# Designing a nanobody against a DUF3284 protein

A binder to this site on the DUF3284 domain-containing protein of Dielma fastidiosa faces mixed chemistry. The surface is largely helical, with leucines and methionines near serines and charged residues, so oily side chains must be covered without leaving buried polar groups short of partners.

Target sequence: MEVKRIVHGDIKAYFKVLTDSLLSDYNAAMQAEYTSDVLKSGLTYQKKLRNSFGNEGTVSVSIDRFEENHYAASFKSAQGINQLSYDLEPLDNQQFEVTYKEDFFSESKSKSLNYSIMSKLYKRSSKKKMNLMLDAIEKMIQE

Starting nanobody (VHH): QVQLQESGGGLVQPGGSLRLSCAASGTLIEFRDIGWYRQAPGKERELVASISMFGGESYAESVEGRFTISRDNVKNTLYLQMNSLKPEDTAMYYCRDFNRNSWGQGTQVTVSS

All structures and binding changes here are computational predictions, not experimental observations. Numbering is sequential along each chain and follows no antibody scheme. Each round edits the template, the best nanobody so far.

## Round 1

R to I at position 32 and S to P at position 58 together rank far worse. In the starting template, R32 of CDR1 lies against target M140 and forms a salt bridge with target E143, while S58 of CDR2 rests on target A28. Isoleucine cannot keep that bridge, but the variant has no reliable pose to show what happens.

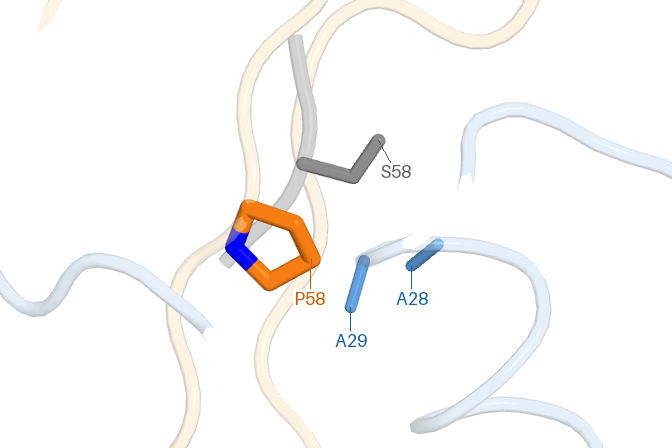
S to P at position 58 beside target A28 and A29, with the old side chain gray, the new one orange and target residues blue. Here and below, any dashes link polar atoms that lie close in one sampled model; the discussion ignores those that don't recur across predictions.

## Round 2

With G to S at position 56 and N to F at position 99, predicted affinity increases greatly. Binder G56 only grazes the target, whereas S56 hydrogen-bonds to target D25 through side chain and backbone and settles against target A28 and A29. In CDR3, position 99 trades target M140 for target D20, and framework T68 leaves target R50.

The bonds to D25 plausibly drive the gain, although neither edit is tested alone. Both enter the template.

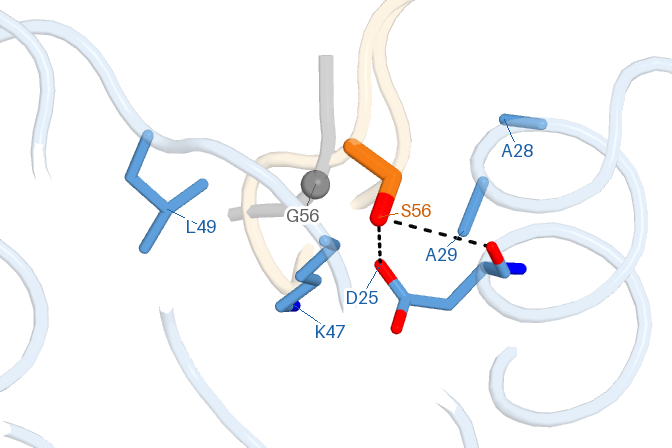
G to S at position 56, with target D25, A28, A29, K47 and L49.

## Round 3

D to L at position 33, M to S at position 53 and S to N at position 58 are predicted to destabilize the complex severely. The template's D33 hydrogen-bonds to target S21, its M53 meets target M133, and its S58 meets target A28. The variant cannot be placed confidently, though losing both a polar partner and a nonpolar contact could explain the decline. The template stands.

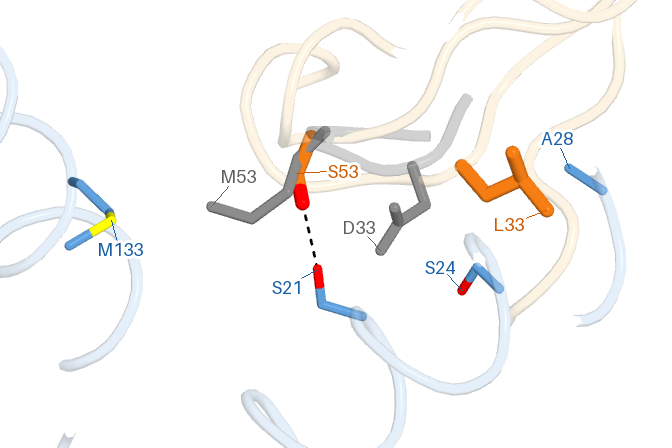
D to L at position 33 and M to S at position 53, near target S21, S24 and M133.

## Round 4

The design with R to Q at position 32, S to F at position 58 and Y to R at position 59 ranks worse. Binder F58 reaches target A28 and Q31, but binder Q32 loses the bridge to target E143. Binder R59 gains a backbone hydrogen bond to target Q31 while bringing its positive charge near target R50. Poorer electrostatics may outweigh the added contacts, and the edits are dropped.

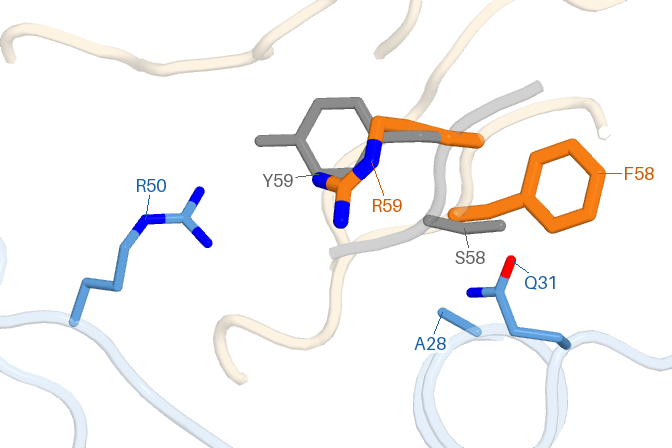
S to F at position 58 and Y to R at position 59, with target A28, Q31 and R50.

## Round 5

After R to K at position 32 and D to N at position 33, predicted affinity decreases sharply. No dependable pose shows whether the bridge to target E143 or the hydrogen bond to target S21 survives. Since both edits are conservative, the exact shape or charge of this pair may matter. Neither is kept.

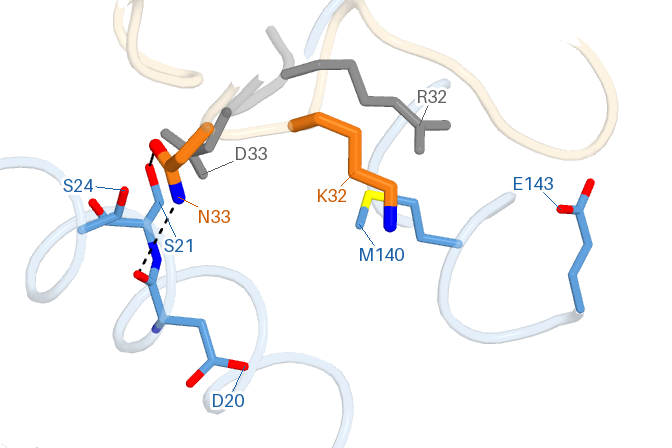
R to K at position 32 and D to N at position 33, near target S21, M140 and E143.

## Round 6

L to S at position 28, S to T at position 52 and F back to N at position 99 are predicted to boost binding. Binder position 28 gives up its contact with target L132, T52 stays against target D25 without serine's hydrogen bond, and N99 returns to target M140.

The pose also shifts. Binder T27 and S56 gain hydrogen bonds to target E143 and K47, respectively, and framework L47 meets target A28, while losses include the bridge from binder E30 to target K129. The benefit may come from this overall reseating. The variant becomes the template.

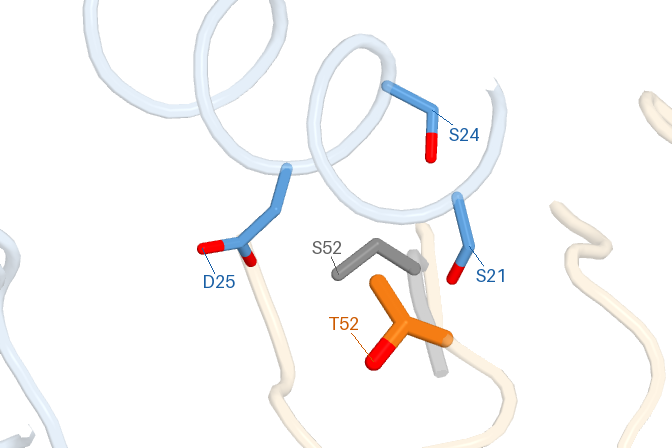
S to T at position 52, with target S21, S24 and D25.

## Round 7

Pairing M to S at position 53 with S to N at position 58 is predicted to diminish binding greatly. In a shifted pose, binder S53 hydrogen-bonds to target S21, where methionine had supplied packing. Binder N58 loses serine's hydrogen bond to target K47 and only skims target A28. The new polar contacts apparently fail to repay the losses, and the template is unchanged.

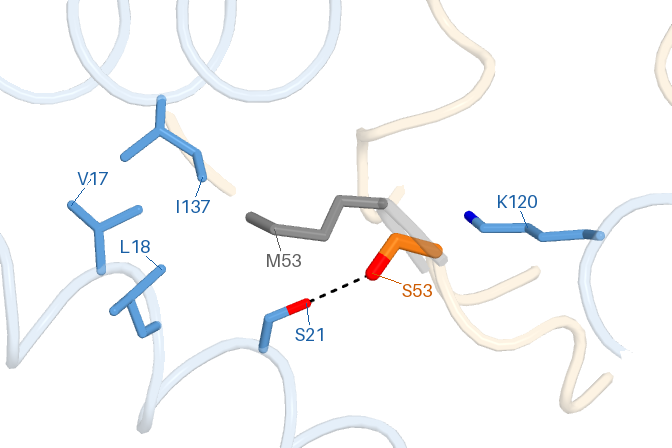
M to S at position 53, with target V17, L18, S21 and I137.

## Round 8

E to I at position 30, F to I at position 31 and D to L at position 33 rank far worse. The template's E30 hardly engages the target, but its F31 spreads across target K129, L132, M133 and A136. The new pose is uncertain, so removing that ring and the hydrogen bond to target S21 is only a likely cause. The edits are discarded.

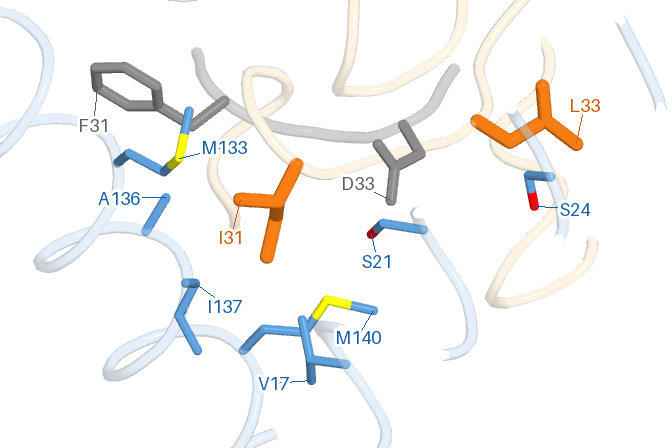
F to I at position 31 and D to L at position 33, near target S21, M133 and A136.

## Round 9

Predicted affinity decreases with D to L at position 33, M to S at position 53 and F to N at position 98. Binder L33 cannot keep aspartate's hydrogen bond to target S21, although binder S53 makes one. Position 98 has no consistent contact before or after. The pose moves, carrying binder F31 from target L132 and A136 toward target L18, S21 and I137, perhaps a poorer seat. The template stays.

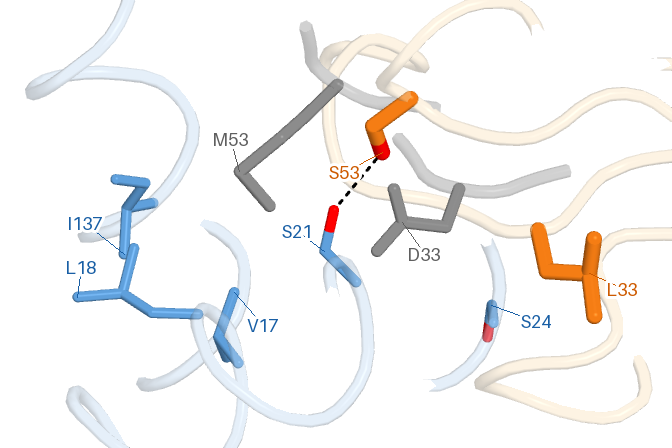
D to L at position 33 and M to S at position 53, with target L18, S21, S24 and I137.

## Round 10

S to N at position 50, F to L at position 54 and S to P at position 58 are predicted to destabilize the complex strongly. Position 50 remains peripheral. The template's F54 lies against target S21, L84 and Y86, whereas leucine meets target L22 and D25 and makes a backbone hydrogen bond to target K47. Proline lacks serine's hydroxyl and loses its bond to that lysine. The missing ring and hydroxyl may both contribute, and nothing is carried forward.

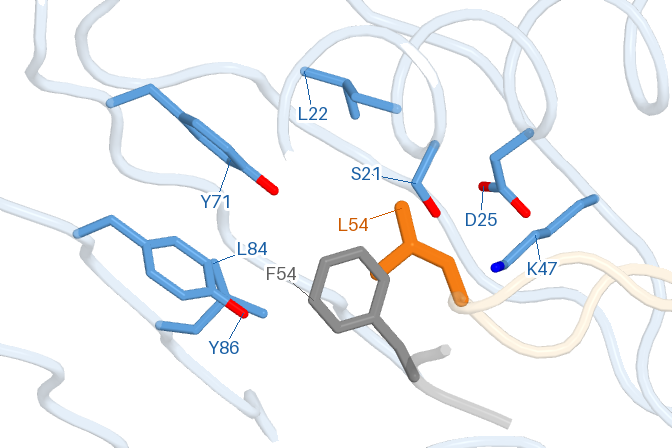
F to L at position 54, with target L22, D25, K47, L84 and Y86.

## Round 11

Combining D to L at position 33, F to G at position 54 and N to I at position 99 ranks far worse. The replaced residues contact target S21, L84, Y86 and M140, and no trustworthy pose emerges without them. Glycine probably leaves the ring's space empty and loosens CDR2, but its effect cannot be separated from the others. The template holds.

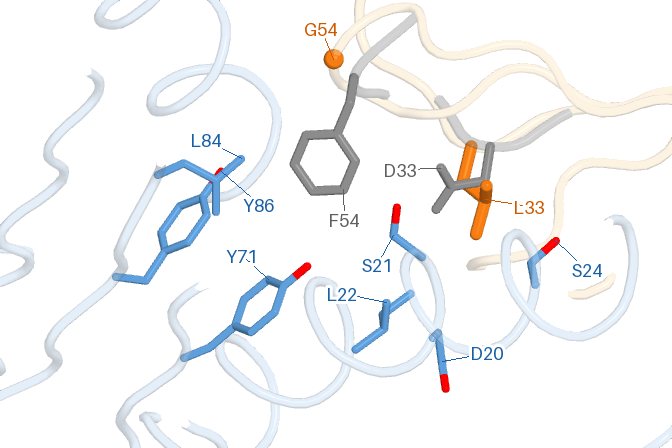
F to G at position 54 and D to L at position 33, near target S21, L84 and Y86.

## Round 12

F to Y at position 31, D to S at position 33 and T to Q at position 52 are predicted to diminish binding. Binder Y31 retains the ring's contacts except target K129, S33 still bonds to target S21, and Q52 adds a bond to target S24. However, binder S56 and S58 lose their hydrogen bonds to target D25 and K47, respectively. This disturbance of CDR2 may outweigh new contacts from binder Y37 and R96 to target E33. The edits are set aside.

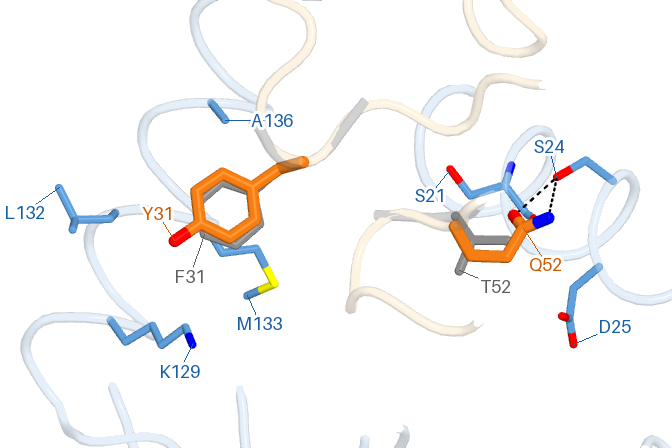
F to Y at position 31 and T to Q at position 52, with target S24, D25, K129 and M133.

## Round 13

With F to S at position 31 and F to L at position 54, predicted affinity decreases steeply. Binder S31 scarcely reaches the helix that phenylalanine covered, and L54 meets target M133 instead of target S21, L84 and Y86. Binder S58 also loses its bond to target K47. The smaller side chains probably bury too little nonpolar surface, and the template is retained.

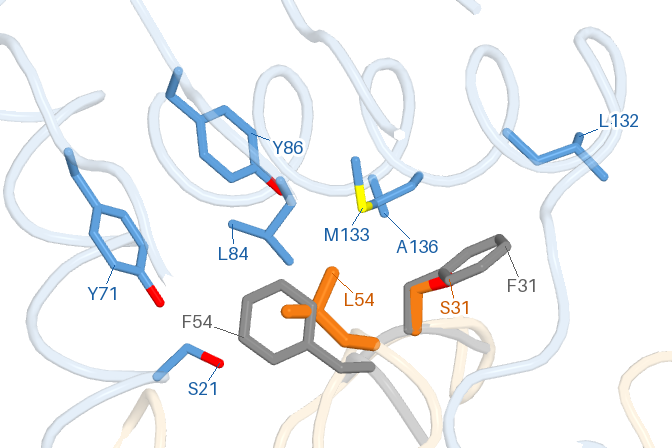
F to S at position 31 and F to L at position 54, near target L84, Y86, L132 and M133.

## Round 14

A variant carrying E to I at position 30 and S to N at position 58 ranks far worse. Either residue at position 30 merely brushes target A136. Binder N58 stays on target A28 but hydrogen-bonds to target D25 in place of K47. That switch may be costly, though the contacts do not readily explain so large a decline. Neither edit is adopted.

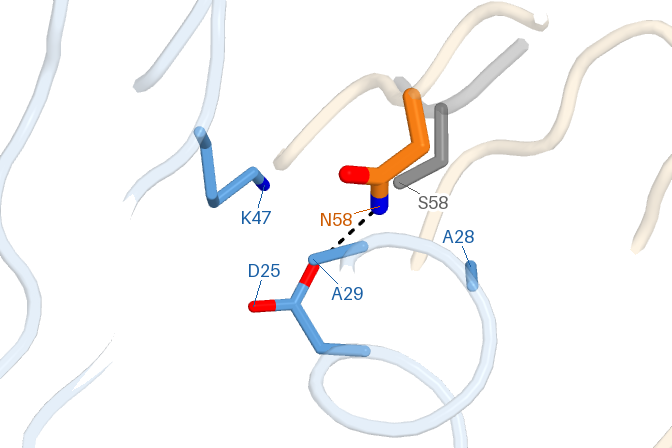
S to N at position 58, with target D25, A28, A29 and K47.

## Round 15

D to S at position 33 and M to Y at position 53 are predicted to destabilize the complex greatly. Binder S33 preserves the bond to target S21, while Y53 adds contact with target M133 and a hydrogen bond to target Y86. Binder Y37 and R96 also engage target E33. These apparent gains leave the outcome unexplained, and the template is unchanged.

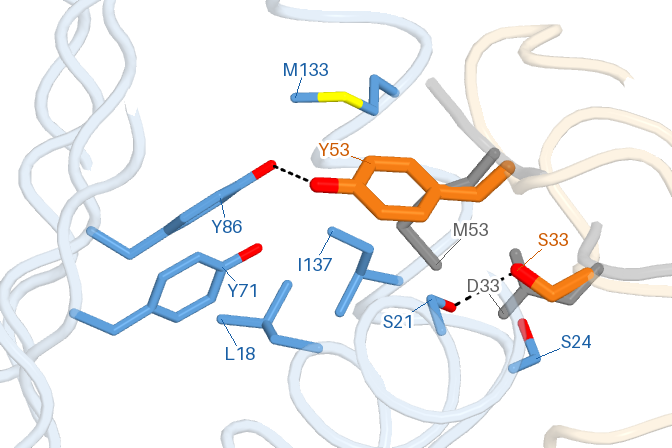
M to Y at position 53 and D to S at position 33, with target S21, Y86 and M133.

## What the predictions favor

The best design is the template from round 6, which ranks far better than the start and has a confidently modelled interface. It carries L to S at position 28, S to T at position 52 and G to S at position 56.

Final sequence: QVQLQESGGGLVQPGGSLRLSCAASGTSIEFRDIGWYRQAPGKERELVASITMFGSESYAESVEGRFTISRDNVKNTLYLQMNSLKPEDTAMYYCRDFNRNSWGQGTQVTVSS

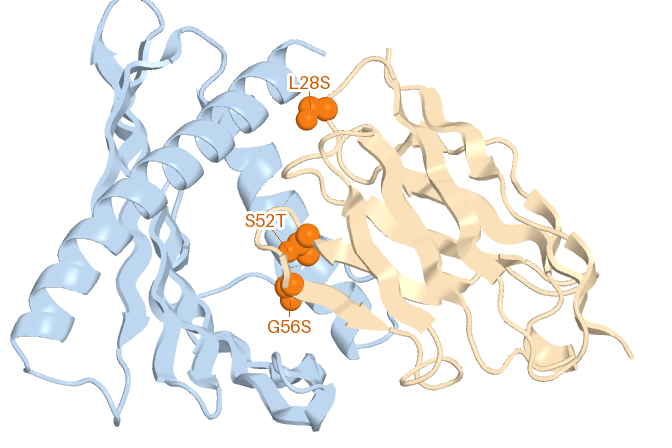
The final complex, with the target pale blue, the binder pale orange and side chains that differ from the start as orange spheres.

Because every round combines edits, preferences at single positions are inferences. The predictions favor phenylalanine at binder positions 31 and 54, one covering the target helix around L132 and M133, the other reaching target L84 and Y86. They also favor small hydroxyl-bearing residues in CDR2: T52 against target D25, S56 bonded to target D25 and K47, and S58 resting on target A28 while bonded to K47. Binder R32 supplies a positive partner for target E143, and binder D33 and M53 provide a hydrogen bond and packing at target S21.

The predictions argue against shrinking the two rings, replacing binder R32, D33 or M53, putting proline or a larger residue at position 58, and placing positive charge beside target R50. Added contacts alone do not ensure better predicted binding, which appears to depend on keeping the aromatic packing and the polar network in place together.